The binder covers a surface of Barstar (Barnase inhibitor) from Micromonospora that is made largely of loops, with tryptophans, aspartates and arginines lying close together. The binder itself is a helical miniprotein of 72 residues. Every structure and binding effect here comes from computation, and none is a laboratory result.

Target sequence: MTEWRDATAFYLASGADDDEQWLRGLSSRIDLRSDRLVFDEHSSMLNCEWAGLDCRAQLTSGPTGTTLIISYFARDFREHVAAESERWRDFCRLFARACLELDPAVAVALGTISDDVLSDVRDFDSLVAEGNAAGLQDRWHALLYLSPALAQSAEPSRATAPLARLLPNGGRVSWDWRYDDFPE

Starting binder: MNFKKPLKYLIKLAKKHGVGPEEIEKEIEELLEENDDSPEAIRALLDRLEEKAEKADSPVLVINVERIMVFL

Backbone model:
């Protein structure tokens, strides 16, 4: 029985000399559960618990330098949030807190697709590299974070379209599916 | 909740990956033509599509079906 993994991605500046040390440092920064941190040297992934889910964290090359990818089984995520409505709100709080702590150029949950190169859809990494805030917001996403700089350059970036909230750092989180569900 | 846009996106993915694109398109269009937005009808459709995607070993389709189900 095969389950496929979805991810939350954070597009960071150029990165770490030591992936394991950097990833283990996440436990104090973004609420990874410290008693679950097992680094696999073969895959360069940290097995961890994040958002109440069994996850893998890894660093890869990306358009802003380094991309942090926290992956989890897609079905586990769906079942987890379906069990209680507050779990989606908890995830949103965790996502926003991680964005404030990590200060990425862009972050996305349930939205970046490895297969975004459809004939009528631009590649997500290319949109990030270009700083194309409007293009990023037009893509399918559950949660999208834009850094303060990108949020300001999104010229008709109305806080209400789609649904959006400004964070204390001036960054912006938008979401596509649940009106008024983003928690304080 | 309007599921028309994400369901039509699944049609595009099925065509790109060759996973029963005519069957998937027919099922989605029939659901949309009935204007049946019940969560039960959409869930039943998505369960069938996920089974097809799993049998075809299509991670992109499976993941996108699961994403839509988050919001049912």
């Amino acid at each position: 029985m095969t389950e496929w993994r979805d991810a939350t991605a954070f597009y960071l500046a150029s990165g770490a000399d030591d992936d394991e040390q950097w990833l283990r440092g996440l436990s104090s920064r973004i609420d990874l559960r410290s008693d679950r941190l097992v680094f696999d040297e073969h895959s360069s992934m940290l097995n961890c618990e994040w958002a109440g889910l069994d996850c893998r964290a890894q660093l890869t090359s990306g358009p802003t330098g380094t991309t942090l990818i926290i992956s989890y089984f897609a079905r586990d995520f769906r079942e987890h949030v379906a069990a209680e409505s507050e779990r989606w709100r908890d995830f949103c709080r965790l996502f926003a807190r991680a964005c404030l702590e990590l200060d990425p150029a862009v972050a996305v949950a349930l939205g970046t697709i490895s297969d975004d190169v459809l004939s009528d859809v631009r590649d997500f990494d290319s949109l990030v590299a270009e700083g194309n805030a409007a293009g990023l917001q037009d893509r399918w996403h559950a949660l999208l974070y834009l850094s303060p700089a990108l949020a300001q350059s999104a010229e008709p970036s109305r806080a209400t379209a789609p649904l959006a909230r400004l964070l204390p750092n001036g960054g912006r989180v938008s979401w596509d599916w649940r009106y008024d569900d983003f928690p304080e | 909740m309007n599921f028309k846009k994400p369901l039509k996106y699944l049609i595009k993915l099925a065509k790109k990956h060759g996973v029963g694109p005519e069957e998937i398109e027919k099922e989605i269009e029939e659901l949309l033509e009935e204007n049946d937005d019940s969560p039960e009808a959409i869930r039943a459709l998505l369960d069938r599509l996920e089974e097809k995607a799993e049998k075809a070993d299509s991670p992109v389709l499976v993941i996108n079906v699961e994403r839509i189900m988050v919001f049912l």

Each round makes one or more substitutions in the template, meaning the best binder so far. At the start, binder helix 1 runs past target Trp140, Asp120 and Asp115, while helix 4 lies against target Trp4, Ile113 and Arg78.

Problem: In round 1, how does the binder fare with K16R in helix 1 plus V60Y and F71Y in helix 4?

Solution: It comes out far behind in the prediction. In the template, Lys16 forms a salt bridge with target Asp115, Val60 grazes the target, and Phe71 rests on target Ala142, Trp177 and Arg178. The variant cannot be placed reliably, and the three effects cannot be separated.

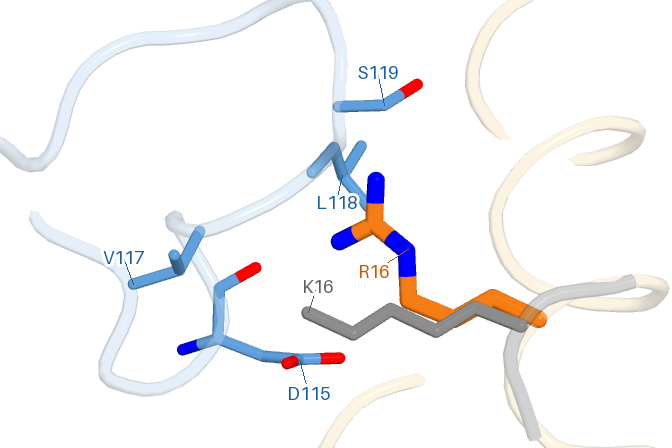
K16R near target Asp115 and Ser119, with the old side chain gray, the new one orange and target residues blue. Throughout, dashed lines are the polar contacts of just the one model drawn; the description keeps to bonds found in a majority of the models.

Problem: What does K5Q, in helix 1, do in round 2?

Solution: It is predicted to be strongly deleterious. Binder Lys5 lies against target Trp140, while the glutamine variant finds no dependable placement. Lysine's long, positively tipped side chain may suit an aromatic ring better than a shorter, neutral amide does.

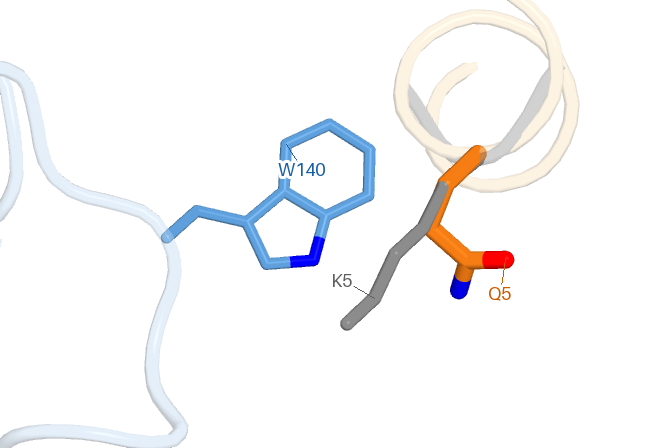
K5Q beside target Trp140.

Problem: Round 3 puts V60E into helix 4. What follows?

Solution: The variant is far inferior by the score. Binder Val60 only brushes target Ile113 and Asp115. Where glutamate would sit is uncertain, but a negative charge so near that aspartate is plausibly repelled.

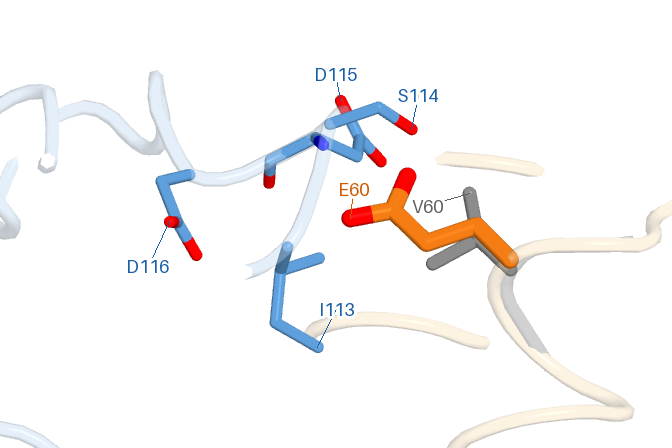
V60E with target Ile113, Ser114, Asp115 and Asp116.

Problem: How does P59L, early in helix 4, compare in round 4?

Solution: It comes out behind in the prediction. Proline and leucine both lean on target Trp4, although the binder shifts its position. With that contact retained, the cause of the decline is unclear.

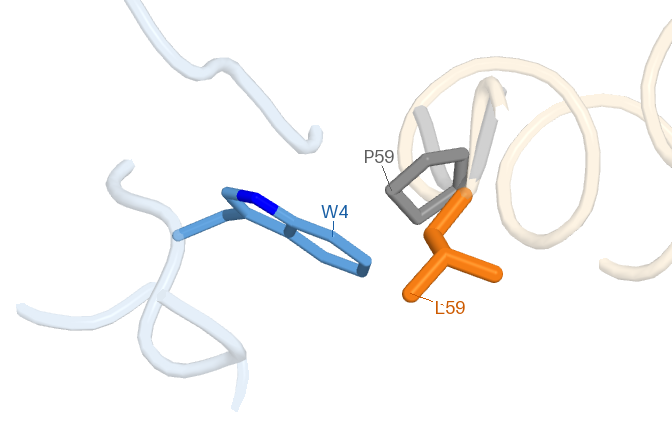
P59L beside target Trp4.

Problem: Round 5 combines E50D in helix 3 with V60F and R67W in helix 4. What is the result?

Solution: The set is predicted to be highly deleterious. The template has salt bridges from Glu50 to target Arg75 and from Arg67 to target Asp6. Shortening one partner, removing the other's charge or enlarging binder Val60 could each contribute, but the variant's contacts are unresolved.

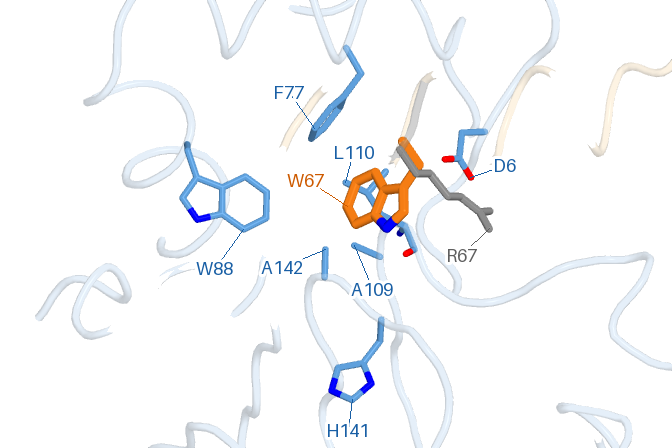
R67W among target Asp6, Phe77 and Leu110.

Problem: Where does H17N, in helix 1, leave the design in round 6?

Solution: It falls far behind in the prediction. Binder His17 hydrogen-bonds to target Asp115. Asparagine can make such bonds too but may lack the reach here, though there is no trustworthy structure of the variant to confirm this.

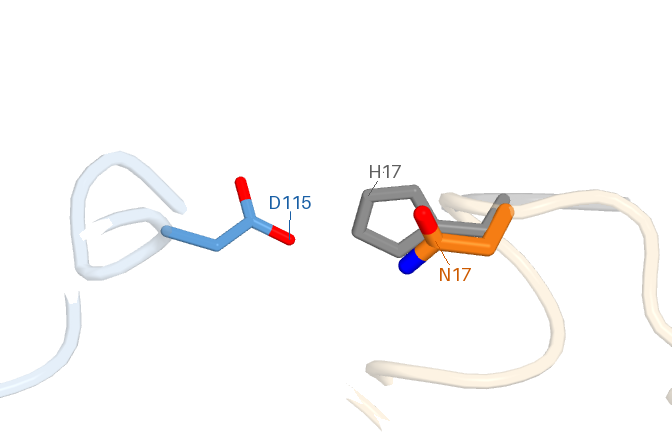
H17N beside target Asp115.

Problem: Round 7 makes M1P in the binder's opening loop. How does it fare?

Solution: It comes out far ahead in the prediction and becomes the template. Like methionine before it, Pro1 rests on target Trp177, but the binder shifts. Proline's rigid ring often stacks well on tryptophan and may steady this end of the chain.

In the new arrangement, binder Phe3 also meets target Trp177, and binder Ile68 meets target Trp140. Binder Lys5 and Tyr9 gain hydrogen bonds, while binder Arg67 leaves target Asp6 and sits near the like charge of target Arg78.

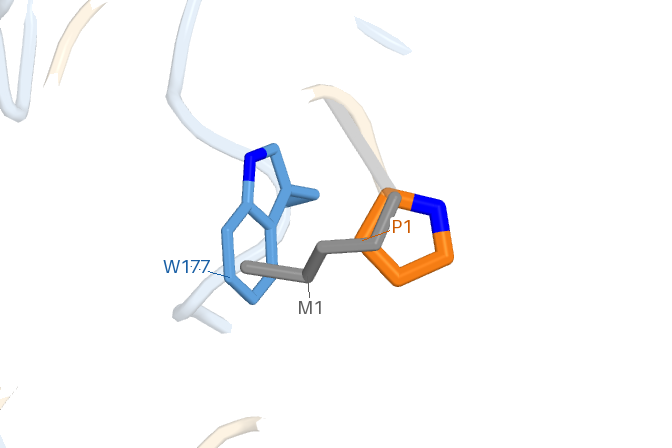
M1P beside target Trp177.

Problem: What comes of K5P, I28V and I63V together in round 8?

Solution: They are far inferior to the new template by the score, with no convincing docked arrangement. Binder Lys5 touches target Asp138 and Trp140 and hydrogen-bonds to the backbone of Gln137, a bond proline's side chain cannot make. Binder Ile63 covers target Trp4 and Ile113, whereas Ile28, in binder helix 2, has no stable target contact. This round alone cannot apportion the loss.

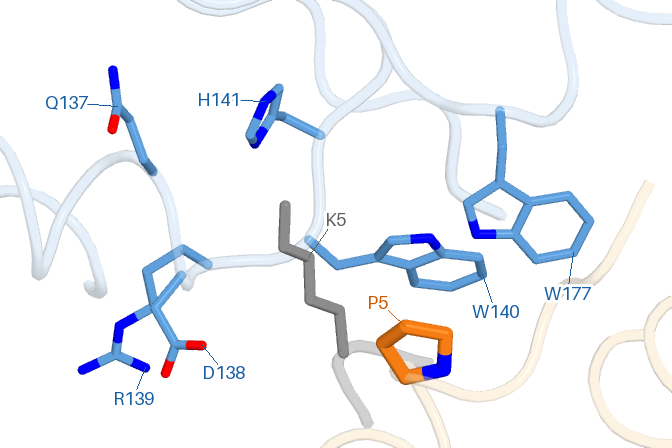
K5P with target Gln137, Trp140 and Trp177.

Problem: Round 9 joins P1Q, K5P and H17N. How do they compare?

Solution: The trio lands far behind in the prediction. The replaced residues contact target Trp177, Trp140 and Asp115, respectively. The variant's position is uncertain, perhaps because several supports are disturbed at once.

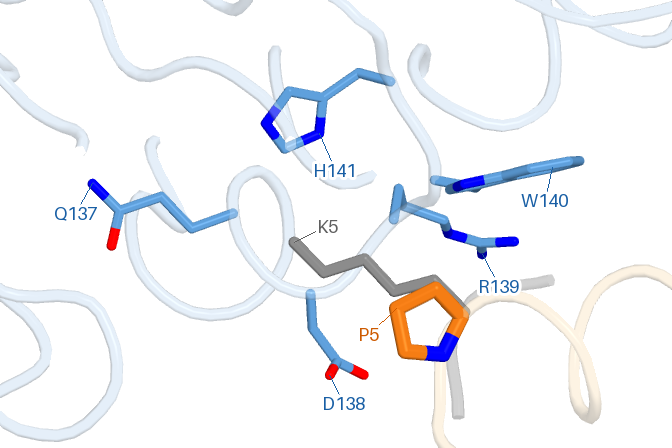
K5P with target Gln137 through His141.

Problem: What is the effect of P1L, K4H and V60M in round 10?

Solution: It is predicted to be strongly deleterious. Binder Pro1 sits on target Trp177, binder Val60 now nestles against target Trp4 and Asp115, and binder Lys4 has no lasting partner on the target. Losing the proline ring or lengthening the valine could matter, but the new contacts cannot be established.

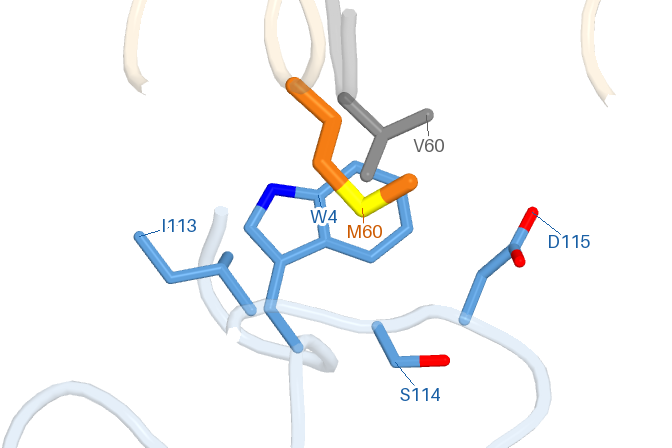
V60M among target Trp4, Ile113 and Asp115.

Problem: Round 11 reverses a charge in helix 1 with K16E. What happens?

Solution: By the score, the variant is far inferior. Binder Lys16 forms salt bridges with target Asp115 and Asp116. Glutamate probably turns that attraction into repulsion, and no reliable complex emerges.

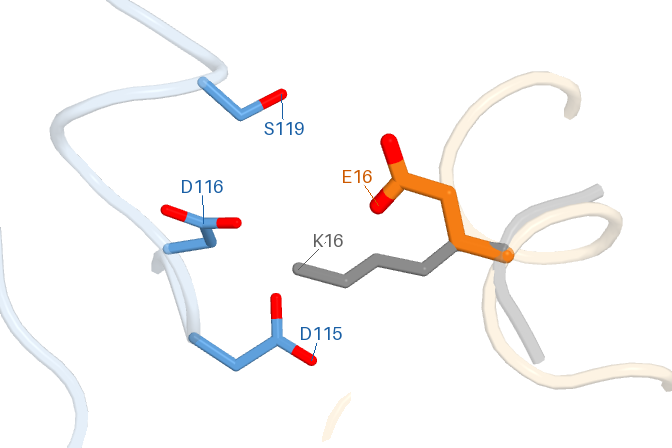
K16E near target Asp115, Asp116 and Ser119.

Problem: How do P1R, F3Y and K12H perform in round 12?

Solution: They come out far behind in the prediction. Binder Arg1 and Tyr3 still touch target Trp177. Binder His12 hydrogen-bonds to target Asp123, replacing lysine's salt bridges to Asp120 and Asp123. Elsewhere in the binder, Lys16 gains a bond to the backbone of target Ser119, His17 loses its bond to target Asp115, and Arg67 approaches the positive target Arg178. No single cause can be isolated.

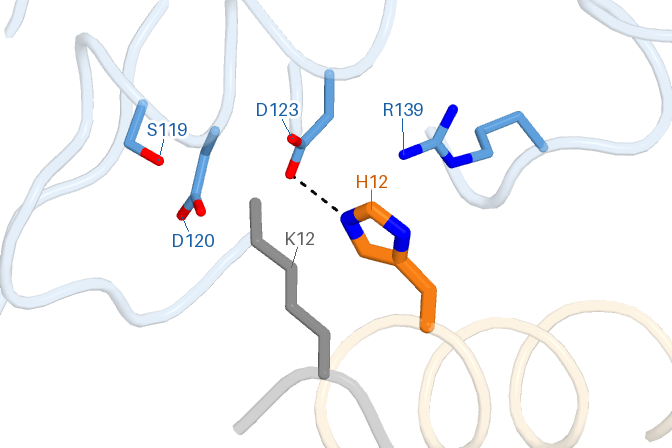
K12H near target Asp120 and Asp123.

Problem: What does K5P do on its own in round 13?

Solution: It is predicted to be severely deleterious, leaving the binding geometry undefined. Proline cannot reproduce lysine's reach along target Trp140 to the Gln137 backbone. Since glutamine also fared poorly here, lysine's length and charge both seem useful.

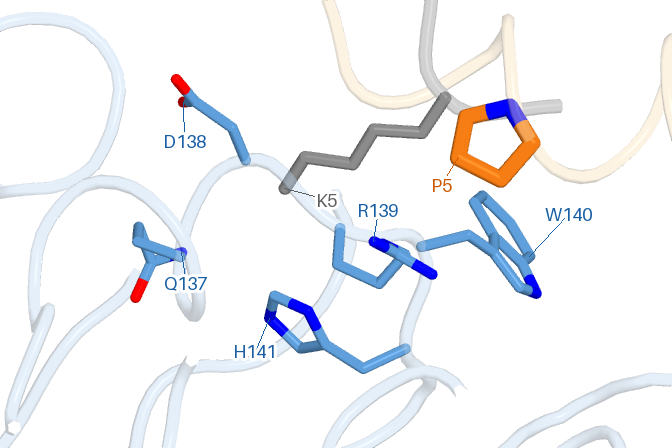
K5P beside target Gln137, Asp138 and Trp140.

Problem: Round 14 brings F3N, K4R and P6A to the start of the binder. With what outcome?

Solution: The design is far inferior by the score and has no well-defined placement. Binder Phe3 and Pro6 lie on target Trp177 and Trp140, respectively, while binder Lys4 makes no consistent contact. Removing rings that face tryptophans is a plausible cause, though neither removal is tested alone.

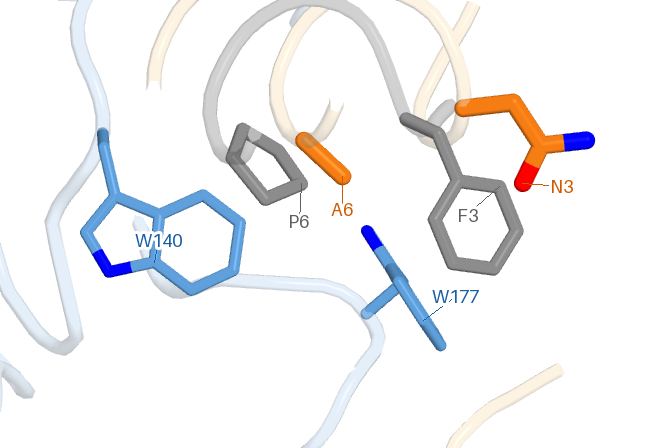
P6A and F3N with target Trp140 and Trp177.

Problem: How does F71K, at the end of helix 4, fare in round 15?

Solution: The prediction puts it far behind. Phenylalanine contacts target Trp177 and Arg178, but lysine keeps only Trp177, perhaps being repelled by the arginine. Binder Ile68 also loses target Trp140, and binder Val60 loses target Asp115. Added packing by binder Lys5 and Lys12 apparently does not compensate.

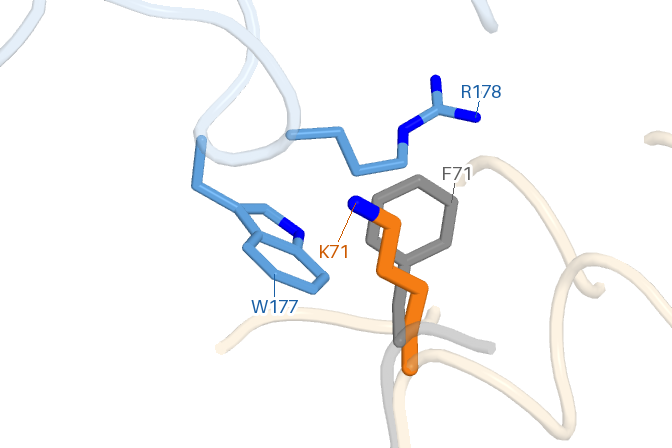
F71K beside target Trp177 and Arg178.

Problem: Round 16 makes I68F in helix 4. What is its effect?

Solution: It is predicted to be highly deleterious. Binder Ile68 fits against target Trp140. The larger, flat phenylalanine may crowd that spot, although the variant's structure is too uncertain to show it.

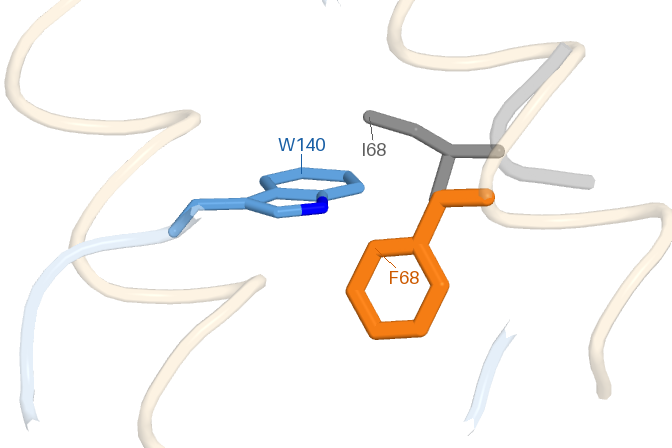
I68F beside target Trp140.

Problem: What follows from Y9E, in helix 1, in round 17?

Solution: The variant is far inferior by the score and settles into no clear position. Binder Tyr9 lays its ring on target Trp140 and hydrogen-bonds to target Asp120. Glutamate lacks the ring and would probably repel the aspartate.

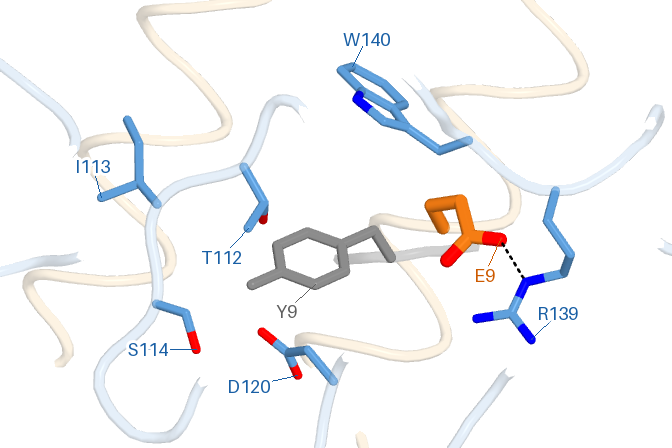
Y9E among target Thr112, Asp120 and Trp140.

Problem: Round 18 combines K12V in helix 1 with P59G and R67F in helix 4. How does it compare?

Solution: It is superior by the score, and all three substitutions enter the template. Binder Arg67 touched target Ile113 but lay near the positive Arg78, whereas Phe67 packs against target Arg78, Ile113 and Trp140. Binder Val12 gives up lysine's salt bridges and only skims target Asp123, and binder Gly59 hardly reaches target Trp4, where proline had rested. Binder Lys16 gains a bond to the backbone of target Ser119, and binder Val60 gains contact with target Ser114. Exchanging repulsion for aromatic packing may explain the gain, but no variant isolates R67F.

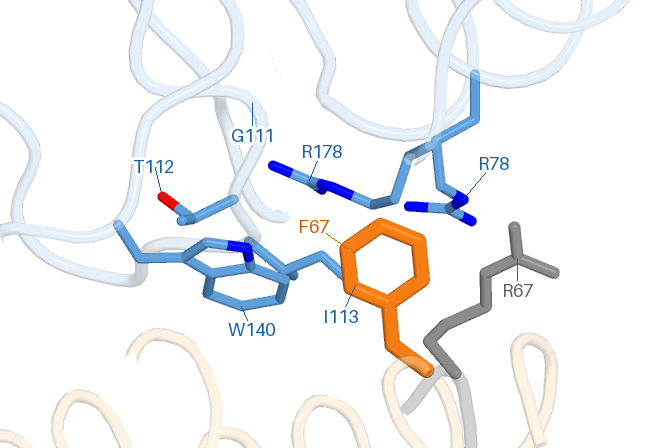
R67F among target Arg78, Ile113 and Trp140.

The best design overall carries M1P, K12V, P59G and R67F, and comes out far ahead of the start in the prediction.

Final binder: PNFKKPLKYLIVLAKKHGVGPEEIEKEIEELLEENDDSPEAIRALLDRLEEKAEKADSGVLVINVEFIMVFL

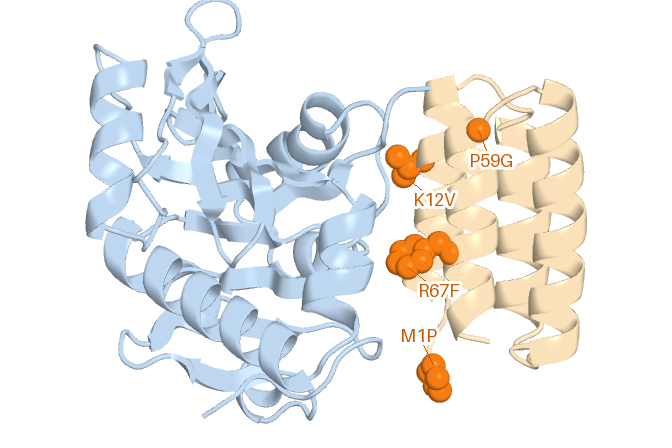
The whole final complex, with the target pale blue, the binder pale orange and side chains that differ from the start as orange spheres.

The predictions favor a binder that covers the target's tryptophans with rings and well-fitted nonpolar side chains. Target Trp177 takes binder Pro1, Phe3 and Phe71, with Pro1 the only substitution predicted to help on its own. Target Trp140 takes binder Lys5, Pro6, Tyr9, Phe67 and Ile68, and target Trp4 takes the branched side chains of binder Val60 and Ile63.

Around that packing, they favor hydrogen-bond donors and a positive charge facing the acidic patch. In the final model, binder Lys5 and Asn64 bond to the target backbone at Gln137 and Ile113, binder Tyr9 bonds to target Asp120, and binder Lys16 pairs with target Asp120 and Asp123. Binder positions 12 and 59 can be smaller, at least alongside Phe67.

The predictions argue against glutamate at binder positions 9, 16 and 60, all near target aspartates, and against lysine at 71 and possibly arginine at 67, both near target arginines. They also disfavor glutamine or proline at binder position 5, asparagine at 17 and phenylalanine at 68, where side-chain length and shape appear to matter.